The target was a C2 domain-containing protein from rosids.

Target sequence: MASRYELQVRVASARRLKNVNWRHGPNRPYAVVWVDPNNKCSTRVDEDGDTQANWDQTLIIPLPPEPLQDLTLFIDVVHAASEHEDTNPFIGSARLSLLDVGIGECATHAFTLKRSSGRPQGKVEVSATVREPAYRTQGGYCTPPYGVPPPQQPQTASNGEEVLFKLI

Starting nanobody, numbered sequentially along its chain: QVQLQESGGGLVQAGGSLRLSCAASGSKFIILSMGWYRQAPGKQREFVAISGILDTQYAGSVKGRFTISRDNAKNTVYLQMNSLEPEDTAVYYCNVEGINKQYWGQGTQVTVSA

The predicted pose of the binder on its target:
Amino acid sequence: MASRYELQVRVASARRLKNVNWRHGPNRPYAVVWVDPNNKCSTRVDEDGDTQANWDQTLIIPLPPEPLQDLTLFIDVVHAASEHEDTNPFIGSARLSLLDVGIGECATHAFTLKRSSGRPQGKVEVSATVREPAYRTQGGYCTPPYGVPPPQQPQTASNGEEVLFKLI
Amino acid sequence: QVQLQESGGGLVQAGGSLRLSCAASGSKFIILSMGWYRQAPGKQREFVAISGILDTQYAGSVKGRFTISRDNAKNTVYLQMNSLEPEDTAVYYCNVEGINKQYWGQGTQVTVSA
């Protein structure tokens, strides 16, 4: 049986974001957050955010059984580009040791985002807590950014296409 | 709309190597990442490797043995699998992440015999 611990990440905000969509308009930012890429979670899109996103959304991310000191929290901040926008939508990323995010401190911390060029720009503000799976705070869900069905495969749950999207 | 074509699976002895390929095609799509997942019989699908915009990530069980690479001109991702073990036996699925969308291949069988 895999570990029953989960990471509760409050993705509060991001600020001083690069406008990657300058040819077409403001950014419409969202954050994608994970430890195991099989369990990526996203915030809603801040449709009015541009260079300052306010999500204030708690995401529940299952943890693999590895020791916390070996785990990295991955955060990508992305512009929700439409098909009419010819732009690279990647705004920035943070890669954070779970020790560095202040697990259990209940305080929000700001972390520098790195752009695709590698240059630092912008901050993402998060707080995180490790909890047993039966305990939840208000917030978001670990779902794919969009409801693309998974391919057909044999799975023990026999719910097929939604097994990937049921990750906490 | 994105279509994925996977290739390169097969049967190999322990200690051997295989190289998987997955080409993405379609019109007007943006790729944020390309990667590989696998599912062994009776187990849940697990992450293997992902090539993102800035970096790569590997599952601990394959680090040092598997290498992901990408040819952006061809929208193709590769998985070089070295030092294969029987525990690597699974169906390997290509995954492509776009804007609020994920796309999956049909899977290719990799079987590693003792």

All structures and effects on binding described here were computed by a predictive model, and none was measured in a laboratory.

## Ile99 to Phe

Should the binder carry Ile99 to Phe, the model predicted, its affinity would hold about steady. In the starting design, the first lead, this CDR3 residue rested against the target's Ala80, Ala81 and Pro89. The ring kept those neighbours and reached Tyr30 as the pose shifted, but the added contact brought no clear gain, and Ile99 stayed.

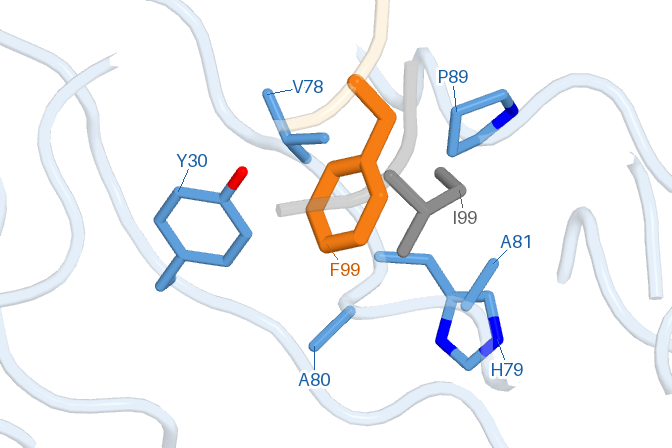
Ile99 (gray) to Phe (orange), with the target's Tyr30, Ala80, Ala81 and Pro89 in blue. Only one of the repeated predictions is pictured each time, with dashes for its possible hydrogen bonds; the text goes by what most predictions agree on, which may be fewer bonds.

## Asp55 to Ala

Here Asp55 to Ala lowered predicted binding sharply. The CDR2 aspartate had formed a salt bridge with the target's Arg95, whereas alanine only grazed that residue and Phe74, and the binder moved. A methyl group can neither balance a positive charge nor accept hydrogen bonds, which probably explained the loss.

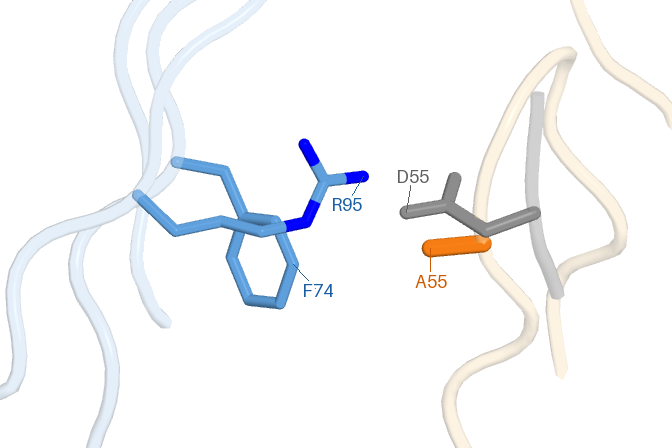
Asp55 to Ala, shown with the target's Phe74 and Arg95.

## Leu54 to Val

For Leu54 to Val, the model expected binding to hold. In CDR2, leucine lay across the target's Phe90, Lys114, Arg115 and Ser116. The shorter valine, in an altered pose, retained only Phe90 and Ser116, suggesting that reaching the two basic residues mattered little. The current lead kept its leucine.

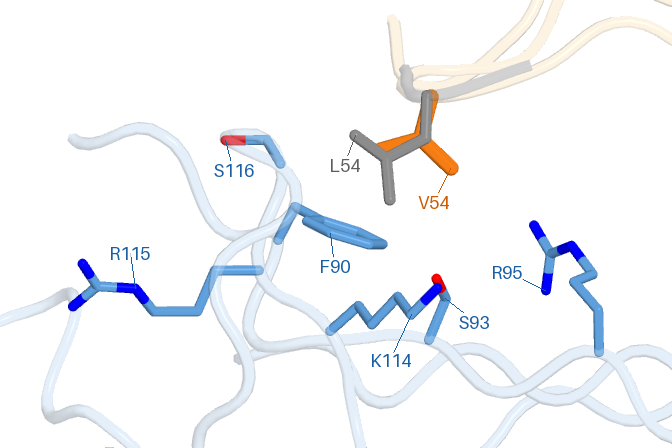
Leu54 to Val, near the target's Phe90, Lys114, Arg115 and Ser116.

## Ile50 to Tyr

The Ile50 to Tyr change was roughly neutral for predicted binding and was not retained. This CDR2 isoleucine sat just within reach of the target's Pro37 and Lys40, while tyrosine pressed against both and against Trp34. There appeared to be room for an aromatic ring, but little reward for filling it.

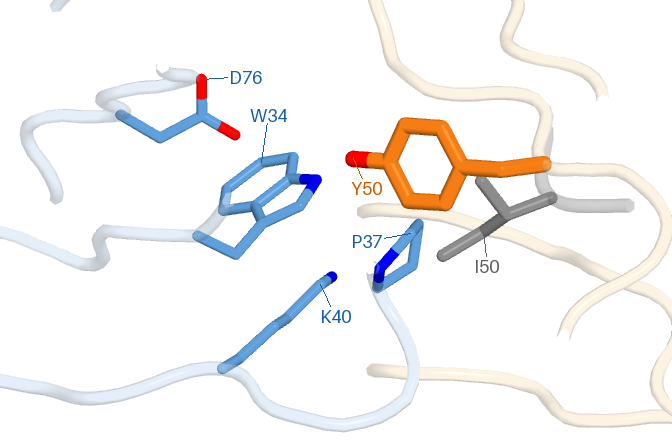
Ile50 to Tyr, beside the target's Trp34, Pro37 and Lys40.

## Asp55 to Lys

Asp55 to Lys, within the binding region, strongly disfavored binding in the prediction. The model could no longer place the binder on the target with confidence, so no new contacts could be read. Putting a positive charge where aspartate had paired with the target's Arg95 plausibly turned attraction into repulsion.

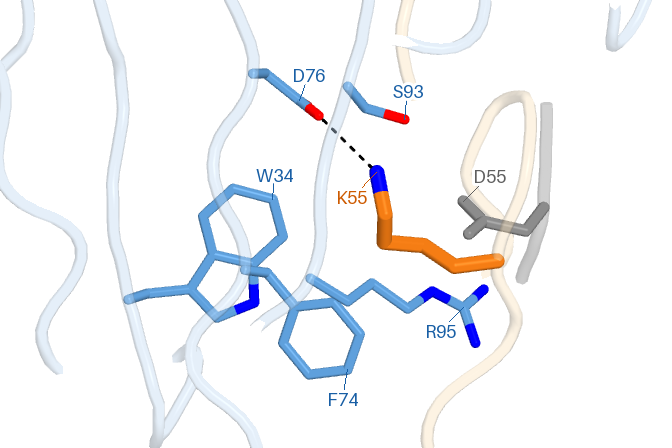
Asp55 to Lys, with the target's Trp34, Phe74 and Arg95.

## Asp55 to Asn

With Asp55 to Asn in the binder, predicted affinity fell. Asparagine hydrogen-bonded to the target's Arg95 and leaned on Phe74, and the shifted pose brought the binder's Ile50 against the target's Pro37. The amide resembles aspartate in shape but has no charge. Its milder penalty, compared with alanine, suggested that a hydrogen bond replaced only part of the salt bridge's contribution.

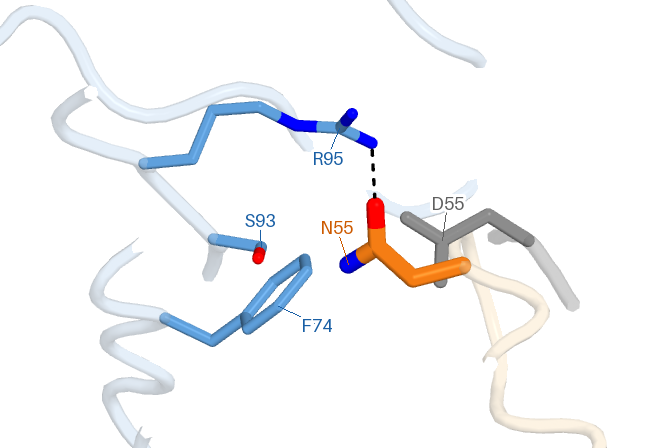
Asp55 to Asn, beside the target's Phe74 and Arg95.

## Asp55 to Gly

Here Asp55 to Gly caused a large drop in modelled binding. Without a side chain, the position made only marginal contact with the target's Arg95, and the binder was displaced. Extra backbone flexibility may have contributed, but the missing carboxylate was the simplest explanation shared by all these substitutions. Asp55 remained in the current lead.

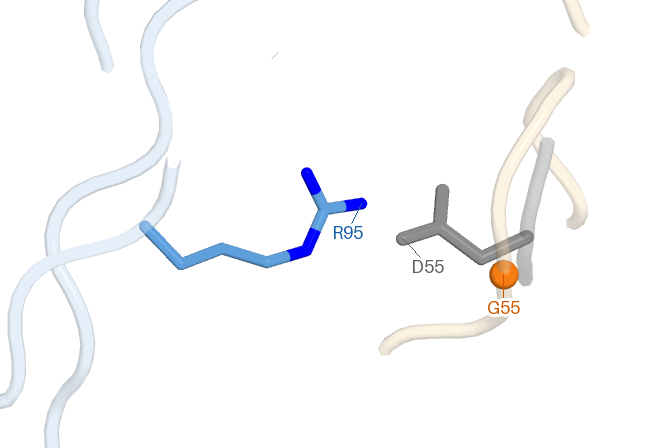
Asp55 to Gly, opposite the target's Arg95.

## Leu54 to His

For Leu54 to His, binding was expected to fall. In a changed pose, histidine hydrogen-bonded to the target's Ser93 and stayed against Lys114 and Ser116, but gave up Phe90 and Arg115. The new bond did not secure an advantage, perhaps because a rigid, polar ring fitted this space poorly. The mutation was discarded.

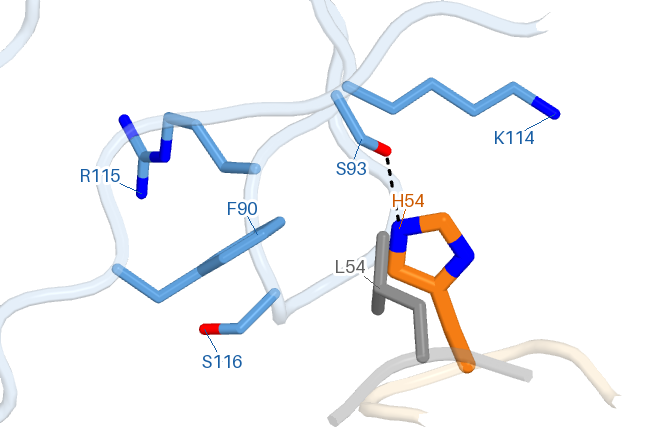
Leu54 to His, among the target's Phe90, Ser93, Lys114 and Ser116.

## Leu54 to Lys

The Leu54 to Lys change severely hurt predicted binding and was also set aside. No reliable arrangement of the complex emerged. Since leucine had touched the target's Lys114 and Arg115, a long, positively charged replacement would probably have been repelled there.

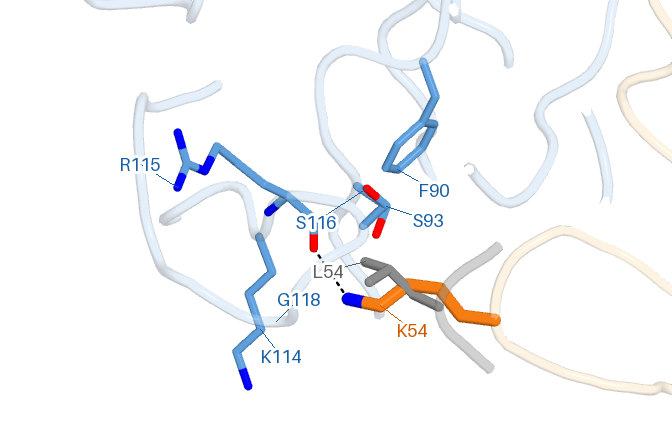
Leu54 to Lys, with the target's Phe90, Lys114 and Arg115.

## Ile99 to Val

Ile99 to Val, in CDR3, favored binding according to the model, and this variant became the current lead. Valine met the same target residues as isoleucine: Ala80, Ala81 and Pro89. A compact hydrophobic group suits such a nonpolar patch and may have fitted more easily, but the contacts alone did not explain the gain.

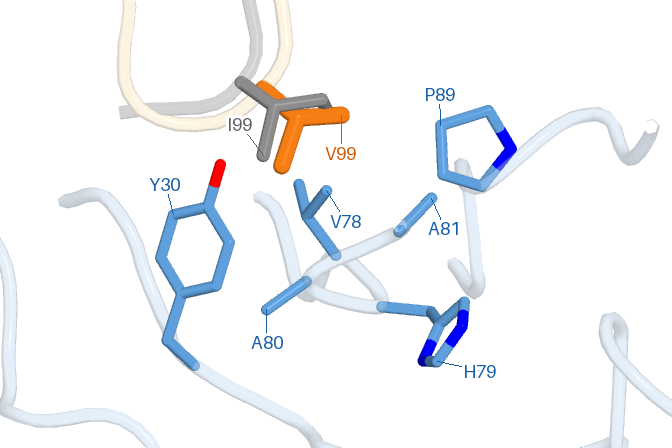
Ile99 to Val, against the target's Ala80, Ala81 and Pro89.

## Leu32 to Met

When the binder carried Leu32 to Met, its computed affinity held steady relative to the new lead. There, the CDR1 leucine sat against the target's Val78 and Pro89. As the pose adjusted, methionine kept Pro89 and exchanged Val78 for Phe90 and Tyr146. One long hydrophobic side chain seemed able to stand in for another, and leucine was kept.

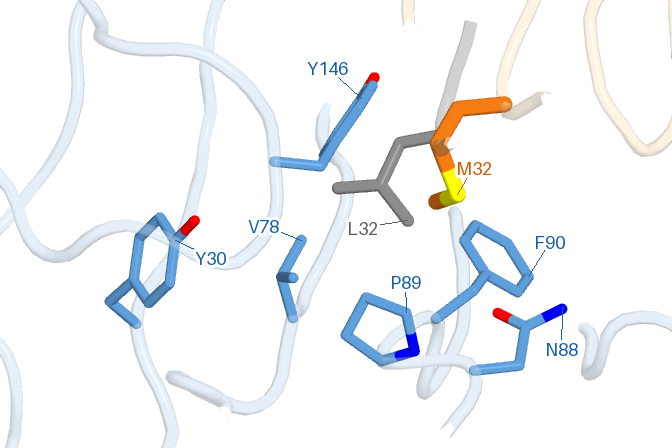
Leu32 to Met, near the target's Val78, Pro89, Phe90 and Tyr146.

## Ile30 to Phe

Here Ile30 to Phe raised predicted binding, and it joined Val99 in the current lead. This CDR1 position had contacted the target's Pro89, and phenylalanine extended the contact to Asn88. The binder's Leu32 also settled against the target's Phe90. Aromatic rings pair well with proline, so broader coverage of this loop may have produced the improvement.

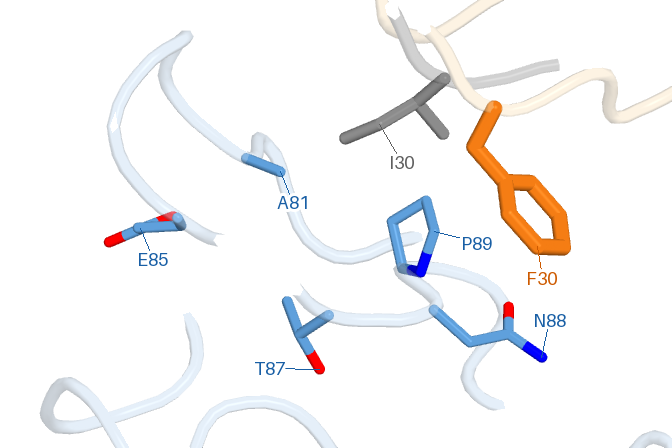
Ile30 to Phe, beside the target's Asn88 and Pro89.

## Gln102 to Val

For Gln102 to Val, the model expected little change in binding. The CDR3 glutamine had only brushed the target's Lys40, Val148 and Pro149, while valine rested on Tyr146. The binder shifted, bringing its Arg45, Tyr93 and Trp104 against the target's Pro150, and its Asp55 lost close packing with the target's Arg95. These rearrangements apparently offered no net benefit, and Gln102 stayed.

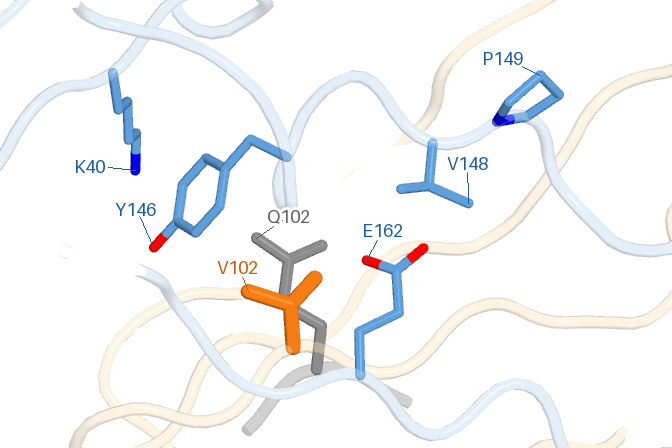
Gln102 to Val, with the target's Lys40, Tyr146, Val148 and Pro149.

## Leu54 to Ser

The Leu54 to Ser change was approximately neutral in the binding prediction and was not adopted. Leucine in the current lead contacted the target's Phe90, Lys114 and Ser116, whereas serine scarcely reached Ser116. With the altered pose, the binder's Leu32 and Asp55 also lost packing against the target's Phe90 and Arg95, respectively. Leucine's hydrophobic contacts therefore seemed dispensable, and the histidine and lysine penalties more likely reflected what those residues introduced.

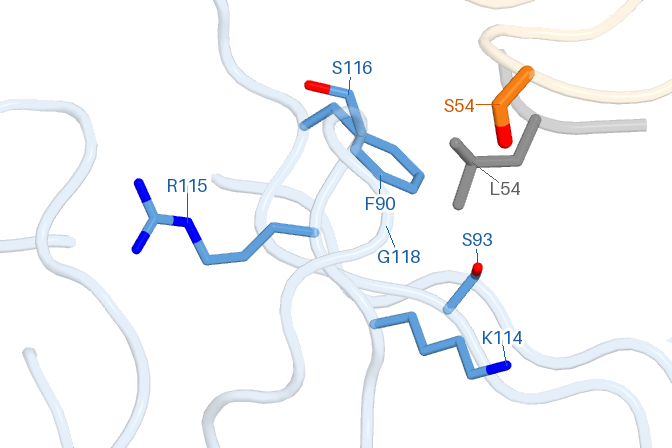
Leu54 to Ser, near the target's Phe90, Lys114 and Ser116.

## Leu54 to Asp

Leu54 to Asp, at the same interface position, disfavored modelled binding, so leucine remained. Aspartate formed a salt bridge with the target's Lys114 in place of leucine's contacts, while the pose moved and the binder's Asp55 lost packing against the target's Arg95. Serine had lost that packing without penalty, so the charge itself was the likelier cause. A carboxylate may have been costly to bury here, or unwelcome beside Asp55.

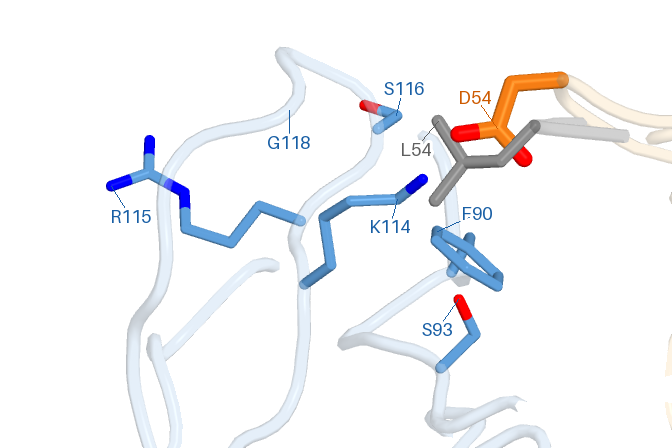
Leu54 to Asp, with the target's Phe90, Lys114 and Ser116.

## Leu32 to Val

Were the binder to carry Leu32 to Val, its affinity was predicted to fall steeply, and the variant was dropped. Leucine bridged the target's Val78 and Phe90, but valine made no lasting contact. In the displaced binder, Tyr37 and Val99 lost packing with the target's Pro37 and Ala80, respectively, although the backbone of the binder's Gly60 gained a hydrogen bond to the target's Glu66. Given methionine's tolerance, valine was probably too short to reach the hydrophobic surface.

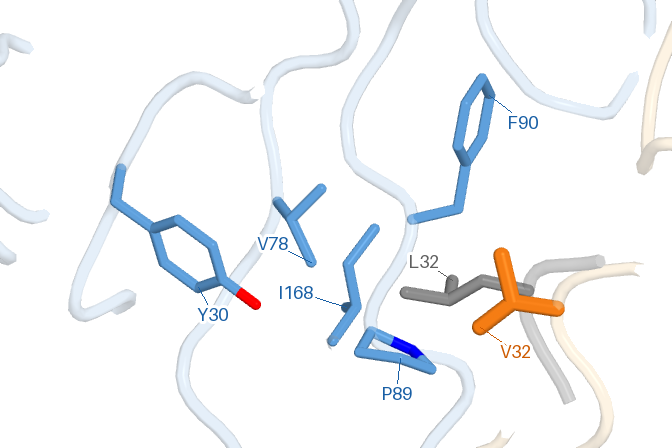
Leu32 to Val, opposite the target's Val78 and Phe90.

## Ser33 to Asn

Here Ser33 to Asn kept expected binding steady, leaving the current lead unchanged. The CDR1 serine lay at the fringe of the target's Lys40, and asparagine only skimmed Lys40 and Asp76. The pose shifted, loosening the binder's Ile50 and Asp55 from their packing against the target's Pro37 and Arg95. Neither polar side chain engaged firmly, which may explain the indifference.

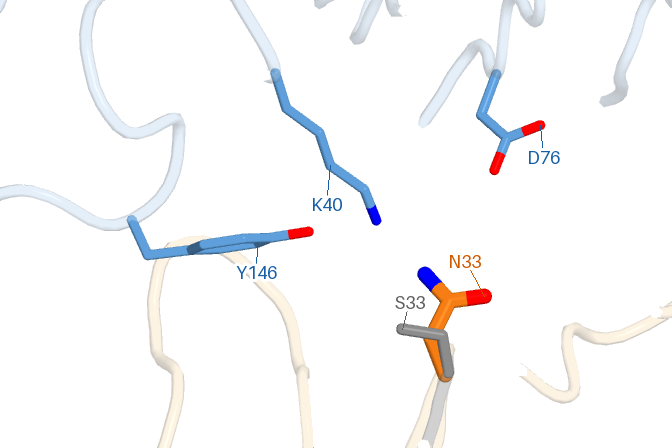
Ser33 to Asn, near the target's Lys40 and Asp76.

## Phe30 to Arg

For Phe30 to Arg, the model anticipated that binding would hold. Arginine preserved the contacts with the target's Asn88 and Pro89, lay along Thr87 while hydrogen-bonding to its backbone, and formed a salt bridge with Asp86. The binder moved, and its Asp55 lost packing with the target's Arg95. The new polar bonds may merely have compensated for the lost ring and the cost of shedding water. Phe30 was retained.

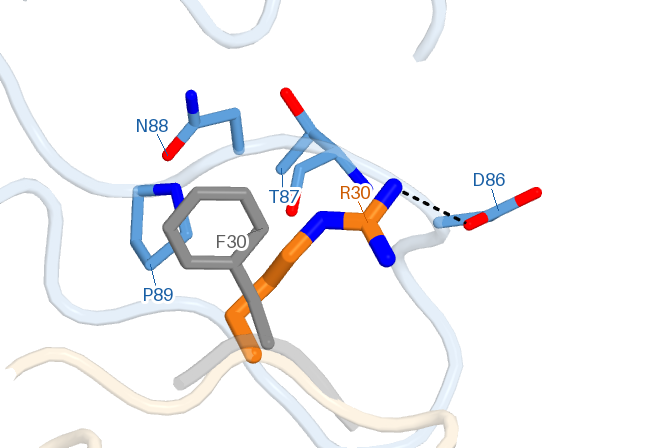
Phe30 to Arg, along the target's Asp86, Thr87, Asn88 and Pro89.

## What the predictions favored

The best design combined Ile99 to Val with Ile30 to Phe. Its interface was modelled confidently, and its predicted binding was far better than that of the starting nanobody.

Final sequence: QVQLQESGGGLVQAGGSLRLSCAASGSKFFILSMGWYRQAPGKQREFVAISGILDTQYAGSVKGRFTISRDNAKNTVYLQMNSLEPEDTAVYYCNVEGVNKQYWGQGTQVTVSA

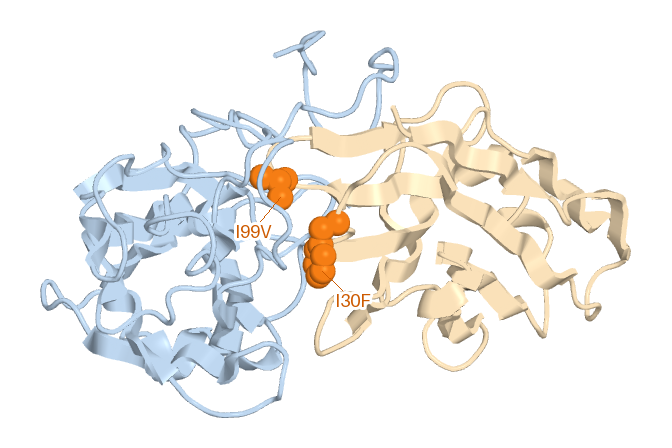
The final complex, with the target in pale blue, the binder in pale orange and the mutated side chains Phe30 and Val99 as orange spheres.

The predictions favored, above all, aspartate at binder position 55, paired with the target's Arg95, and a long hydrophobic side chain at 32, reaching the surface around the target's Val78, Pro89 and Phe90. On that same side, they preferred compact valine at binder position 99 and a large residue at 30, where phenylalanine and arginine performed alike. Position 54 accepted leucine, valine or serine, while the mutations at 33, 50 and 102 made little difference.

Other contacts persisted but were never varied, so their importance remained untested. The binder's Tyr37, Phe47 and Gln57 surrounded the target's Pro37, with Gln57 also hydrogen-bonding to the target's Trp34 and the backbone of Val35. The binder's Arg45 bonded through its backbone to the target's Asn38, and its Glu97 paired with the target's Lys40.

The changes to avoid, by these predictions, were removing or reversing the charge at binder position 55, shortening 32 to valine, and placing histidine or either charge at 54. Added contacts, even salt bridges, did not by themselves make a better design against this target.